# Side-chain changes in an antibody Fv against a Bacillales helix-turn-helix protein

The target was a helix-turn-helix domain-containing protein from Bacillales.

Target sequence (residues unprefixed): MVLGEQIKKHRKLLNMTQEDLCQKLKSTRHTVSKSQKNMIEPDISTLLKLSDIFGISLNELITGEKEFINNSKEMNV

Starting Fv (heavy chain H: and light chain L:, each numbered sequentially): VH: QVQLVQSGAEVKKPGASVKVSCKAFGYTFTSHALHWVRQAPGQGLEWVGWINLDIGITKYAQKFQGRVTMTRDTSISTAYMELSRLRSDDTAVYYCARVDFGDDLLSLAVWGQGTMVTVSS VL: DIQMTQSPSSVSASVGDRVTIACRASQDISNRLNWYQQRPGKAPQLLIYAADSLESGVPSRFSGSGSGTDFTLTINSLQPEDFATYYCQQLTPEGSTFGGGTKLEIK

Computed backbone of the complex, before any changes:
């Protein structure tokens, strides 16, 4: 499951410790640590907060796949 | 081996801009934030800002807000710092540095070699 | 911004001495304090992270302590290669601030 790796990656990309992230989520450090290890799954409310905090879509957060819209012809206006 | 290699020294006139590059080797470029730190001759270290290399979000020290722009080109694993409206007190060595982590720890463990920017009339 | 006040600005000491360098934060930063060594003409090198944890390859004569607002770097049994300038740094998601530096001169 890539969710835990995605949480850890994007937390680090924002220069955040686990403590920093738990304060923004209003959650415990134990819960953040377990979520990063894929030992628990955050509820929908928490996933939406994480998406907002990290500045990425829910799809990217959950799957690790970036939305890719680069077709050579479709990018022209 | 993890390494950050910066562009060469620059000499600029007051009012000009400078763009310093920092190329990453030996790791996934977008997996770490990158910081820029400068040091005027004979002076201490001064934090300029950081960039999220994956999505491009930045934070700048208040002193540089409005004059600094940090960008990256992920296709060539290269980050950039551009400083505009240069003045003589911008003369400094500019470093890029990668943030490294333990689980709850933030530090600048990997540094580029530095880029000297000289601003003189 | 969090201000970092470092003292002394310079110190002269002999090989074998114990040297202590202080760093004070303008507000509680928990253990978010790093120490760097910078030799002339070189980029800074990380010595200590999280106030008291030694970076890999750093000699055990270096130690850090403190939490909250008051921090110290201690060098036990000073060696000739320890001639350098030392900086403390706080680092948070909002940004970073360095102390003014302590130049260590070996007599």
């Amino acid at each position: 499951m890539v969710l835990g790796e995605q949480i850890k990656k994007h937390r680090k990309l924002l220069n955040m410790t686990q403590e920093d992230l738990c304060q923004k989520l209003k959650s415990t450090r134990h819960t953040v640590s377990k979520s990063q290890k894929n030992m628990i799954e955050p509820d929908i409310s928490t996933l939406l907060k994480l998406s907002d905090i990290f500045g990425i879509s829910l799809n990217e957060l959950i799957t690790g796949e970036k939305e890719f819209i680069n077709n050579s012809k479709e990018m022209n206006v | 081996q993890v390494q950050l290699v910066q562009s060469g020294a620059e000499v600029k006139k007051p009012g000009a801009s400078v763009k310093v590059s920092c190329k990453a080797f030996g790791y996934t470029f977008t997996s770490h934030a990158l910081h820029w730190v400068r040091q005027a001759p004979g002076q201490g270290l001064e934090w300029v800002g950081w960039i999220n290399l994956d999505i491009g979000i930045t934070k700048y020290a208040q002193k540089f807000q409005g004059r600094v722009t940090m960008t990256r080109d992920t296709s060539i694993s290269t980050a950039y710092m551009e400083l505009s409206r240069l003045r003589s007190d911008d003369t400094a060595v500019y470093y890029c540095a990668r943030v490294d982590f333990g689980d709850d720890l933030l530090s600048l463990a990997v540094w580029g070699q530095g880029t000297m920017v000289t601003v003189s009339s | 911004d969090i201000q970092m006040t470092q003292s002394p600005s310079s110190v002269s000491a002999s090989v074998g001495d114990r040297v202590t360098i202080a760093c004070r934060a303008s507000q509680d930063i928990s253990n978010r304090l790093n120490w760097y060594q910078q030799r002339p003409g070189k980029a800074p090198q990380l010595l200590i992270y999280a106030a008291d944890s030694l970076e890999s390859g750093v000699p055990s004569r270096f130690s850090g302590s403190g939490s909250g607002t008051d921090f110290t770097l201690t060098i036990n049994s000073l060696q000739p290669e320890d001639f350098a300038t030392y900086y403390c740094q706080q680092l948070t998601p909002e940004g970073s601030t360095f102390g003014g530096g302590t130049k260590l001169e070996i007599k």

All structures and effects on binding were computed rather than measured, and may be mistaken.

## H:D104→Y

H:D104→Y was predicted to yield a far looser binder than the starting Fv, which served as the baseline. In CDR-H3, the aspartate had lain against target R29 and formed a salt bridge with it. With tyrosine, no reliable binding pose emerged, suggesting that a bulky neutral ring could not stand in for the charge pair.

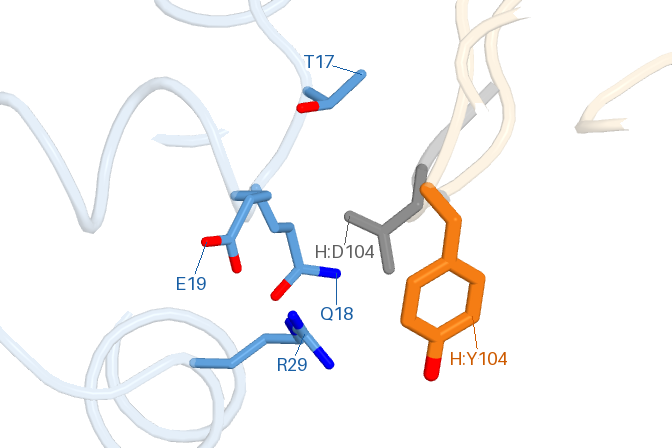
H:D104→Y beside target T17, Q18, E19 and R29, with the old side chain in gray, the new one in orange and target residues in blue. In every panel, a dashed line is a polar contact in that particular model; some don't hold up in repeat predictions, and the text doesn't count them.

## H:N52→F + L:P93→W

The predicted affinity of the H:N52→F + L:P93→W design sank far below the baseline. H:N52 in CDR-H2 had rested on target L13, and L:P93 in CDR-L3 on target N15, M16 and D20. The altered Fv could not be placed with confidence. Either large ring may have crowded the interface, but their effects were not separated here.

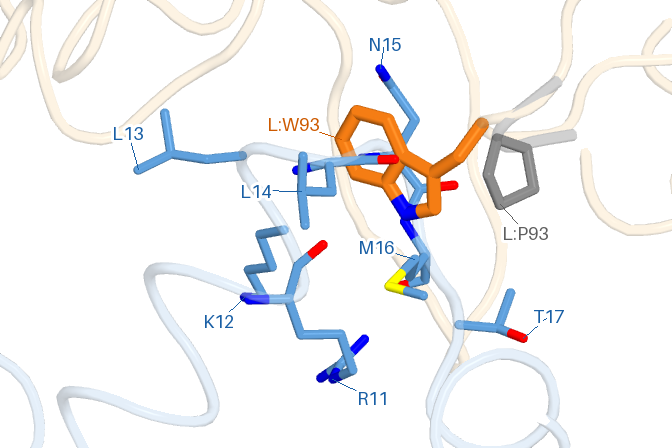
L:P93→W, laid onto the baseline pose, with target R11 through T17.

## H:N52→Y

H:N52→Y appeared to impair modelled binding severely. Where asparagine had fitted against target L13, tyrosine left the complex without a dependable pose. This single change suggested that the position had little room for an aromatic ring.

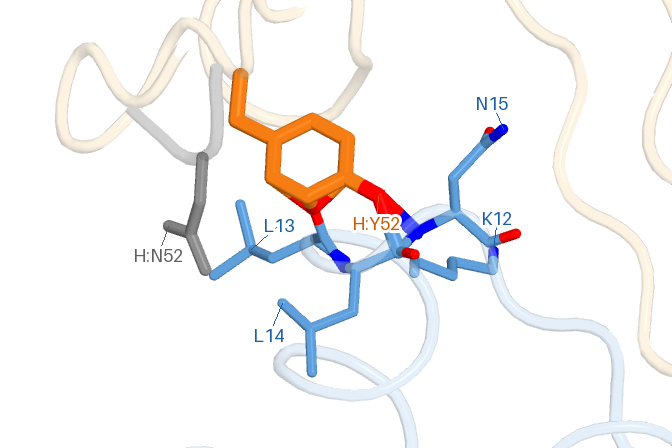
H:N52→Y with target K12, L13, L14 and N15.

## H:F101→R

The H:F101→R design was expected to bind far more weakly than the baseline. The CDR-H3 phenylalanine had packed against target K12 and N15, whereas arginine gave no convincing arrangement. Losing the ring and bringing a positive charge near K12 were both plausible causes.

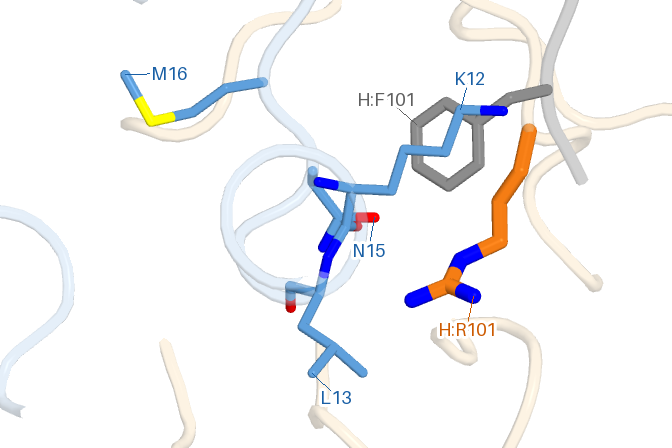
H:F101→R with target K12, L13, N15 and M16.

## H:I55→T + H:L105→F

H:I55→T + H:L105→F yielded a far tighter predicted binder, which became the baseline. Before and after, H:55 in CDR-H2 only grazed target F54, G55 and I56, and H:105 in CDR-H3 only grazed target T17. Elsewhere, H:I57 gained packing against target L14, while H:F101 lost its packing against N15.

A smaller, polar threonine may have let CDR-H2 settle, or phenylalanine may have supported CDR-H3. Neither change was tested alone, so the gain belonged to the pair.

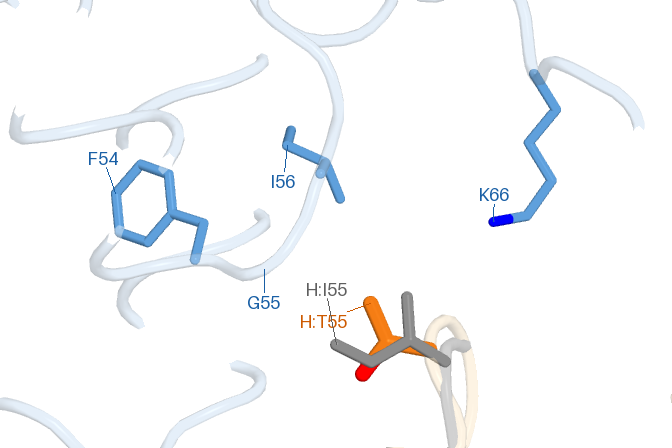
H:I55→T with target F54, G55, I56 and K66.

## H:T30→Y

The computed affinity of the H:T30→Y design fell below the new baseline. Both threonine and tyrosine at this CDR-H1 position made only marginal contact with target K9 and L13, so the contacts did not explain the loss.

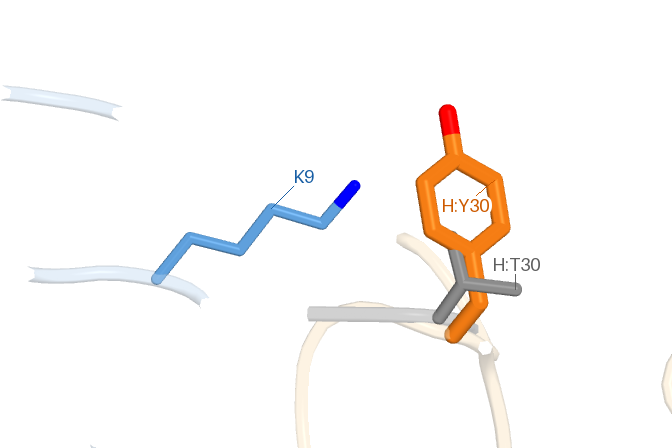
H:T30→Y with target K9.

## H:A33→H

H:A33→H appeared to weaken predicted binding greatly. The alanine methyl group in CDR-H1 had sat against target L13, and no trustworthy pose was found with histidine. The larger, more polar ring probably did not fit so close to the leucine.

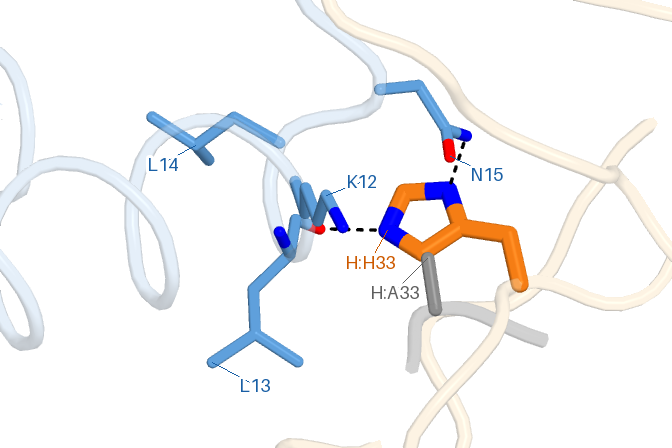
H:A33→H with target K12, L13, L14 and N15.

## H:A33→I + H:N52→A

The H:A33→I + H:N52→A design was expected to hold the target far more weakly than the baseline. Both original residues had contacted target L13, and the binding mode became uncertain once they were replaced. Enlarging one side chain while trimming the other apparently failed to preserve the fit around L13, although either change could have been responsible.

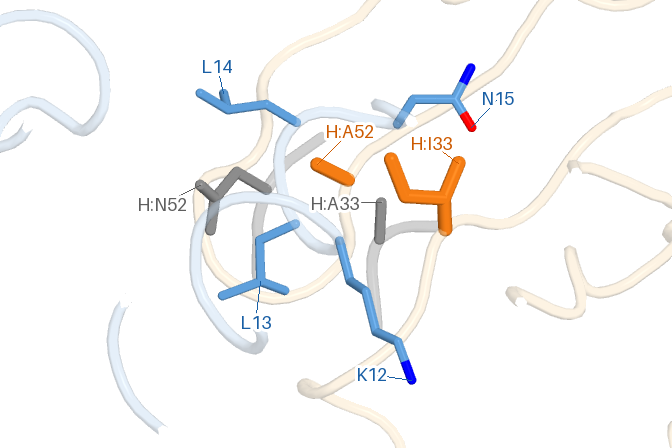
H:A33→I + H:N52→A with target K12, L13, L14 and N15.

## L:R32→E

L:R32→E was predicted to give a looser binder. The CDR-L1 arginine had formed a salt bridge with target D20. Glutamate put a negative charge near that same aspartate, presumably turning attraction into repulsion.

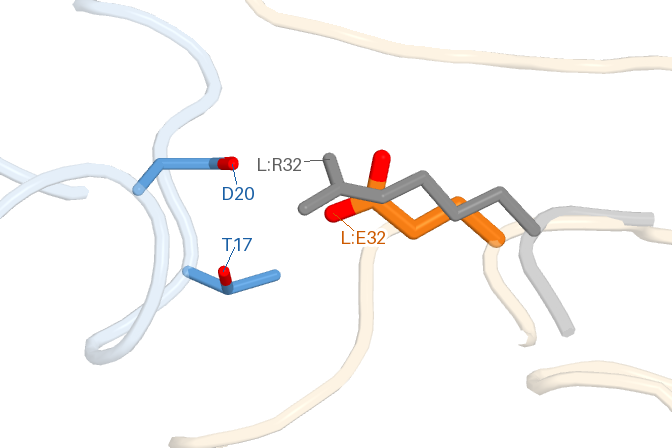
L:R32→E with target T17 and D20.

## H:F101→Y

The predicted affinity of the H:F101→Y design stayed about level with the baseline, and the change was not kept. Tyrosine preserved the packing against target K12 and added a hydrogen bond to its backbone. Set against the arginine result, this suggested that the ring mattered most. The new bond may only have repaid the cost of stripping water from the hydroxyl.

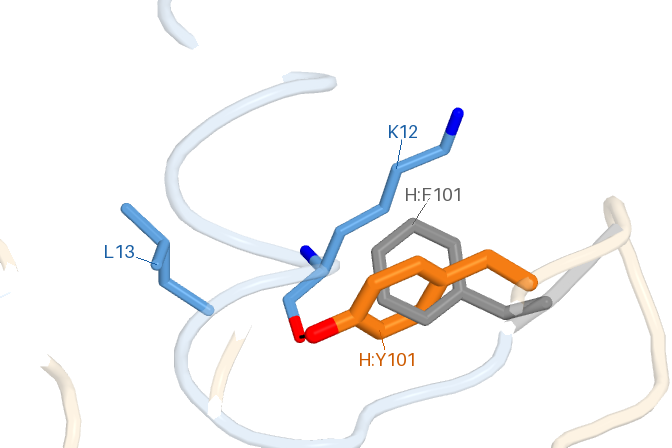
H:F101→Y with target K12 and L13.

## H:N52→I + H:D54→Y

H:N52→I + H:D54→Y appeared to impair computed binding sharply. Both CDR-H2 residues had packed against target L13, and H:D54 had also formed salt bridges with target K9 and K66, despite lying near the acidic E60. The new design had no well-defined pose. Loss of the bridges and crowding at L13 were reasonable explanations, but neither change was isolated.

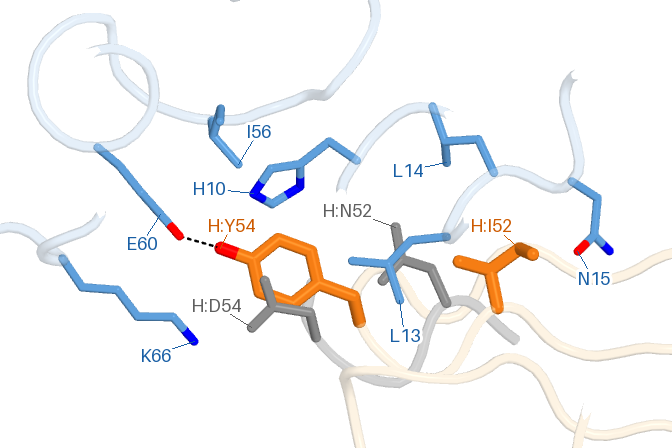
H:N52→I + H:D54→Y with target H10, L13, L14, N15, I56, E60 and K66.

## H:L106→Y

The H:L106→Y design was expected to bind more weakly than the baseline. The CDR-H3 leucine had packed against target N15. Tyrosine kept that contact, added packing against T17 and hydrogen-bonded to the N15 backbone. These additions did not account for the decline, which may have reflected the strain of fitting a larger residue into the loop.

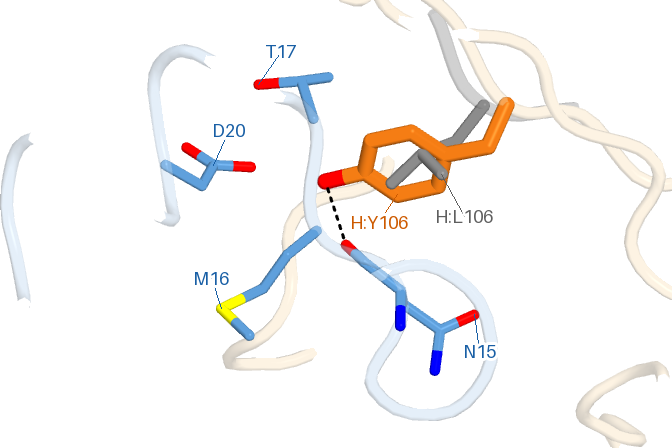
H:L106→Y with target N15, M16, T17 and D20.

## H:V99→N

H:V99→N yielded a far looser predicted binder. Valine in CDR-H3 had only brushed target N15, whereas asparagine hydrogen-bonded to it. Meanwhile, H:I57 lost its packing against target L14. That loss, or the cost of a polar amide in place of a hydrophobic group, may have outweighed the new bond.

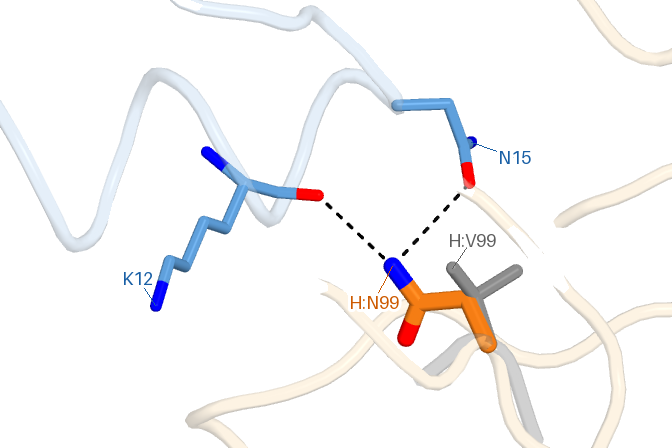
H:V99→N with target K12 and N15.

## H:S31→D

The modelled affinity of the H:S31→D design remained close to the baseline, which was retained. Serine in CDR-H1 had lightly touched target L13, and aspartate skimmed both K9 and L13. It formed no salt bridge with K9, consistent with a peripheral position where the charge added little.

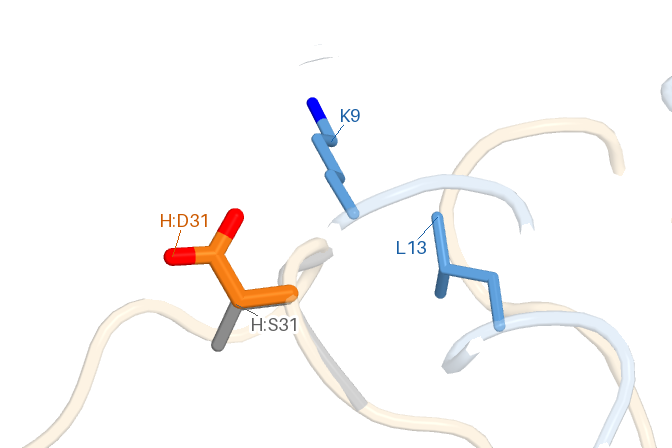
H:S31→D with target K9 and L13.

## H:L53→T

H:L53→T appeared to improve predicted binding and was carried into the baseline. Both side chains made only glancing contact with target L13, leaving the gain unexplained by contacts. A smaller, more polar residue may have better suited this part of CDR-H2.

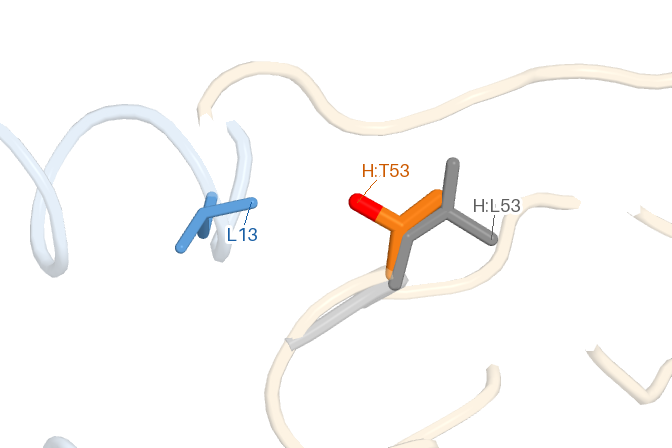
H:L53→T with target L13.

## H:L106→P

The H:L106→P design was expected to bind more tightly than the baseline, and replaced it. Leucine had packed against target N15, while proline scarcely reached N15 and T17. The surrounding CDR-H3 contacts shifted: H:F101 gained packing against target N15 and M16, and H:D104 gained a salt bridge with target R11. H:D103 gave up its own bridge to R11 and its hydrogen bonding with target Q18.

Because proline restricts the backbone, it may have favored a loop shape that positioned its neighbors better. Together with the tyrosine result, this suggested that loop geometry counted for more here than direct contact.

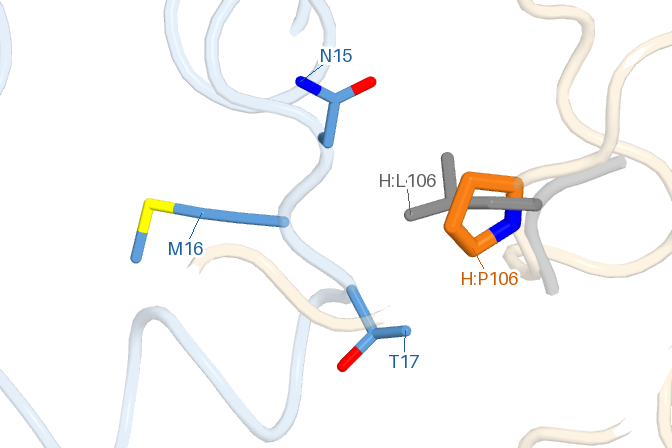
H:L106→P with target N15, M16 and T17.

## H:F101→Y + L:S96→T

H:F101→Y + L:S96→T was predicted to yield a binder roughly equivalent to the baseline, and neither change was kept. Tyrosine retained the packing against target K12, N15 and M16 and added hydrogen bonds to the K12 and M16 backbones. L:96 in CDR-L3 had no persistent target contact as either residue, while L:L91 gained packing against N15. Again, added hydrogen bonding came with no clear advantage.

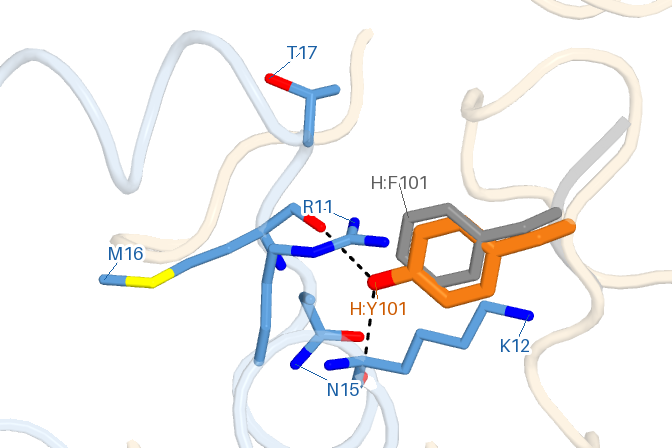
H:F101→Y with target R11, K12, N15, M16 and T17.

## H:L53→T + H:I55→T + H:L105→F + H:L106→P

The best design overall carried H:L53→T + H:I55→T + H:L105→F + H:L106→P. It ranked far above the starting Fv in predicted binding, and its interface was modelled with confidence.

Final sequence: VH: QVQLVQSGAEVKKPGASVKVSCKAFGYTFTSHALHWVRQAPGQGLEWVGWINTDTGITKYAQKFQGRVTMTRDTSISTAYMELSRLRSDDTAVYYCARVDFGDDFPSLAVWGQGTMVTVSS VL: DIQMTQSPSSVSASVGDRVTIACRASQDISNRLNWYQQRPGKAPQLLIYAADSLESGVPSRFSGSGSGTDFTLTINSLQPEDFATYYCQQLTPEGSTFGGGTKLEIK

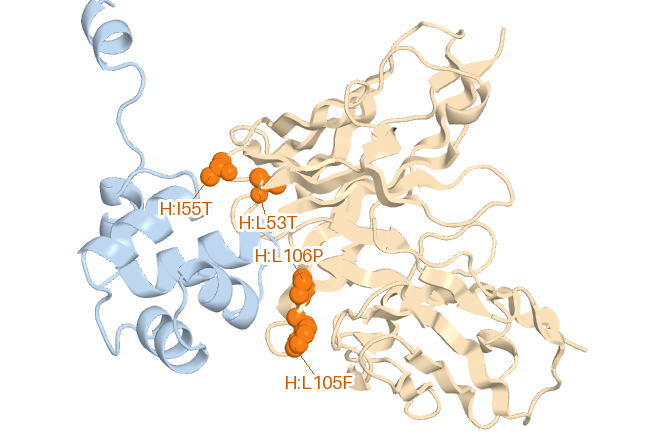
The whole final complex, with the target in pale blue, the binder in pale orange and side chains that differ from the start as orange spheres.

## What the predictions favored

The predictions favored a close fit around target K12 through M16, where a helix runs into a loop. Compact H:A33 and H:N52 lay against L13, H:W50 and H:I57 covered L14, and H:H35 hydrogen-bonded to N15. An aromatic ring at H:101, either phenylalanine or tyrosine, spanned K12, N15 and M16, while L:P93 met M16 and D20. Complementary charges flanked this patch: acidic H:D54 for target K9 and K66, acidic H:D104 for R11 and R29, and basic L:R32 for D20.

The favored changes lay beside these main contacts: threonine at H:53, proline at H:106, and threonine at H:55 together with phenylalanine at H:105, which packed against target T17 in the final design. The predictions disfavored added bulk at H:33 and H:52, tyrosine at H:30 or H:106, arginine at H:101, asparagine at H:99, and removal or reversal of the flanking charges. An extra hydrogen bond was not, by itself, a sign of tighter predicted binding.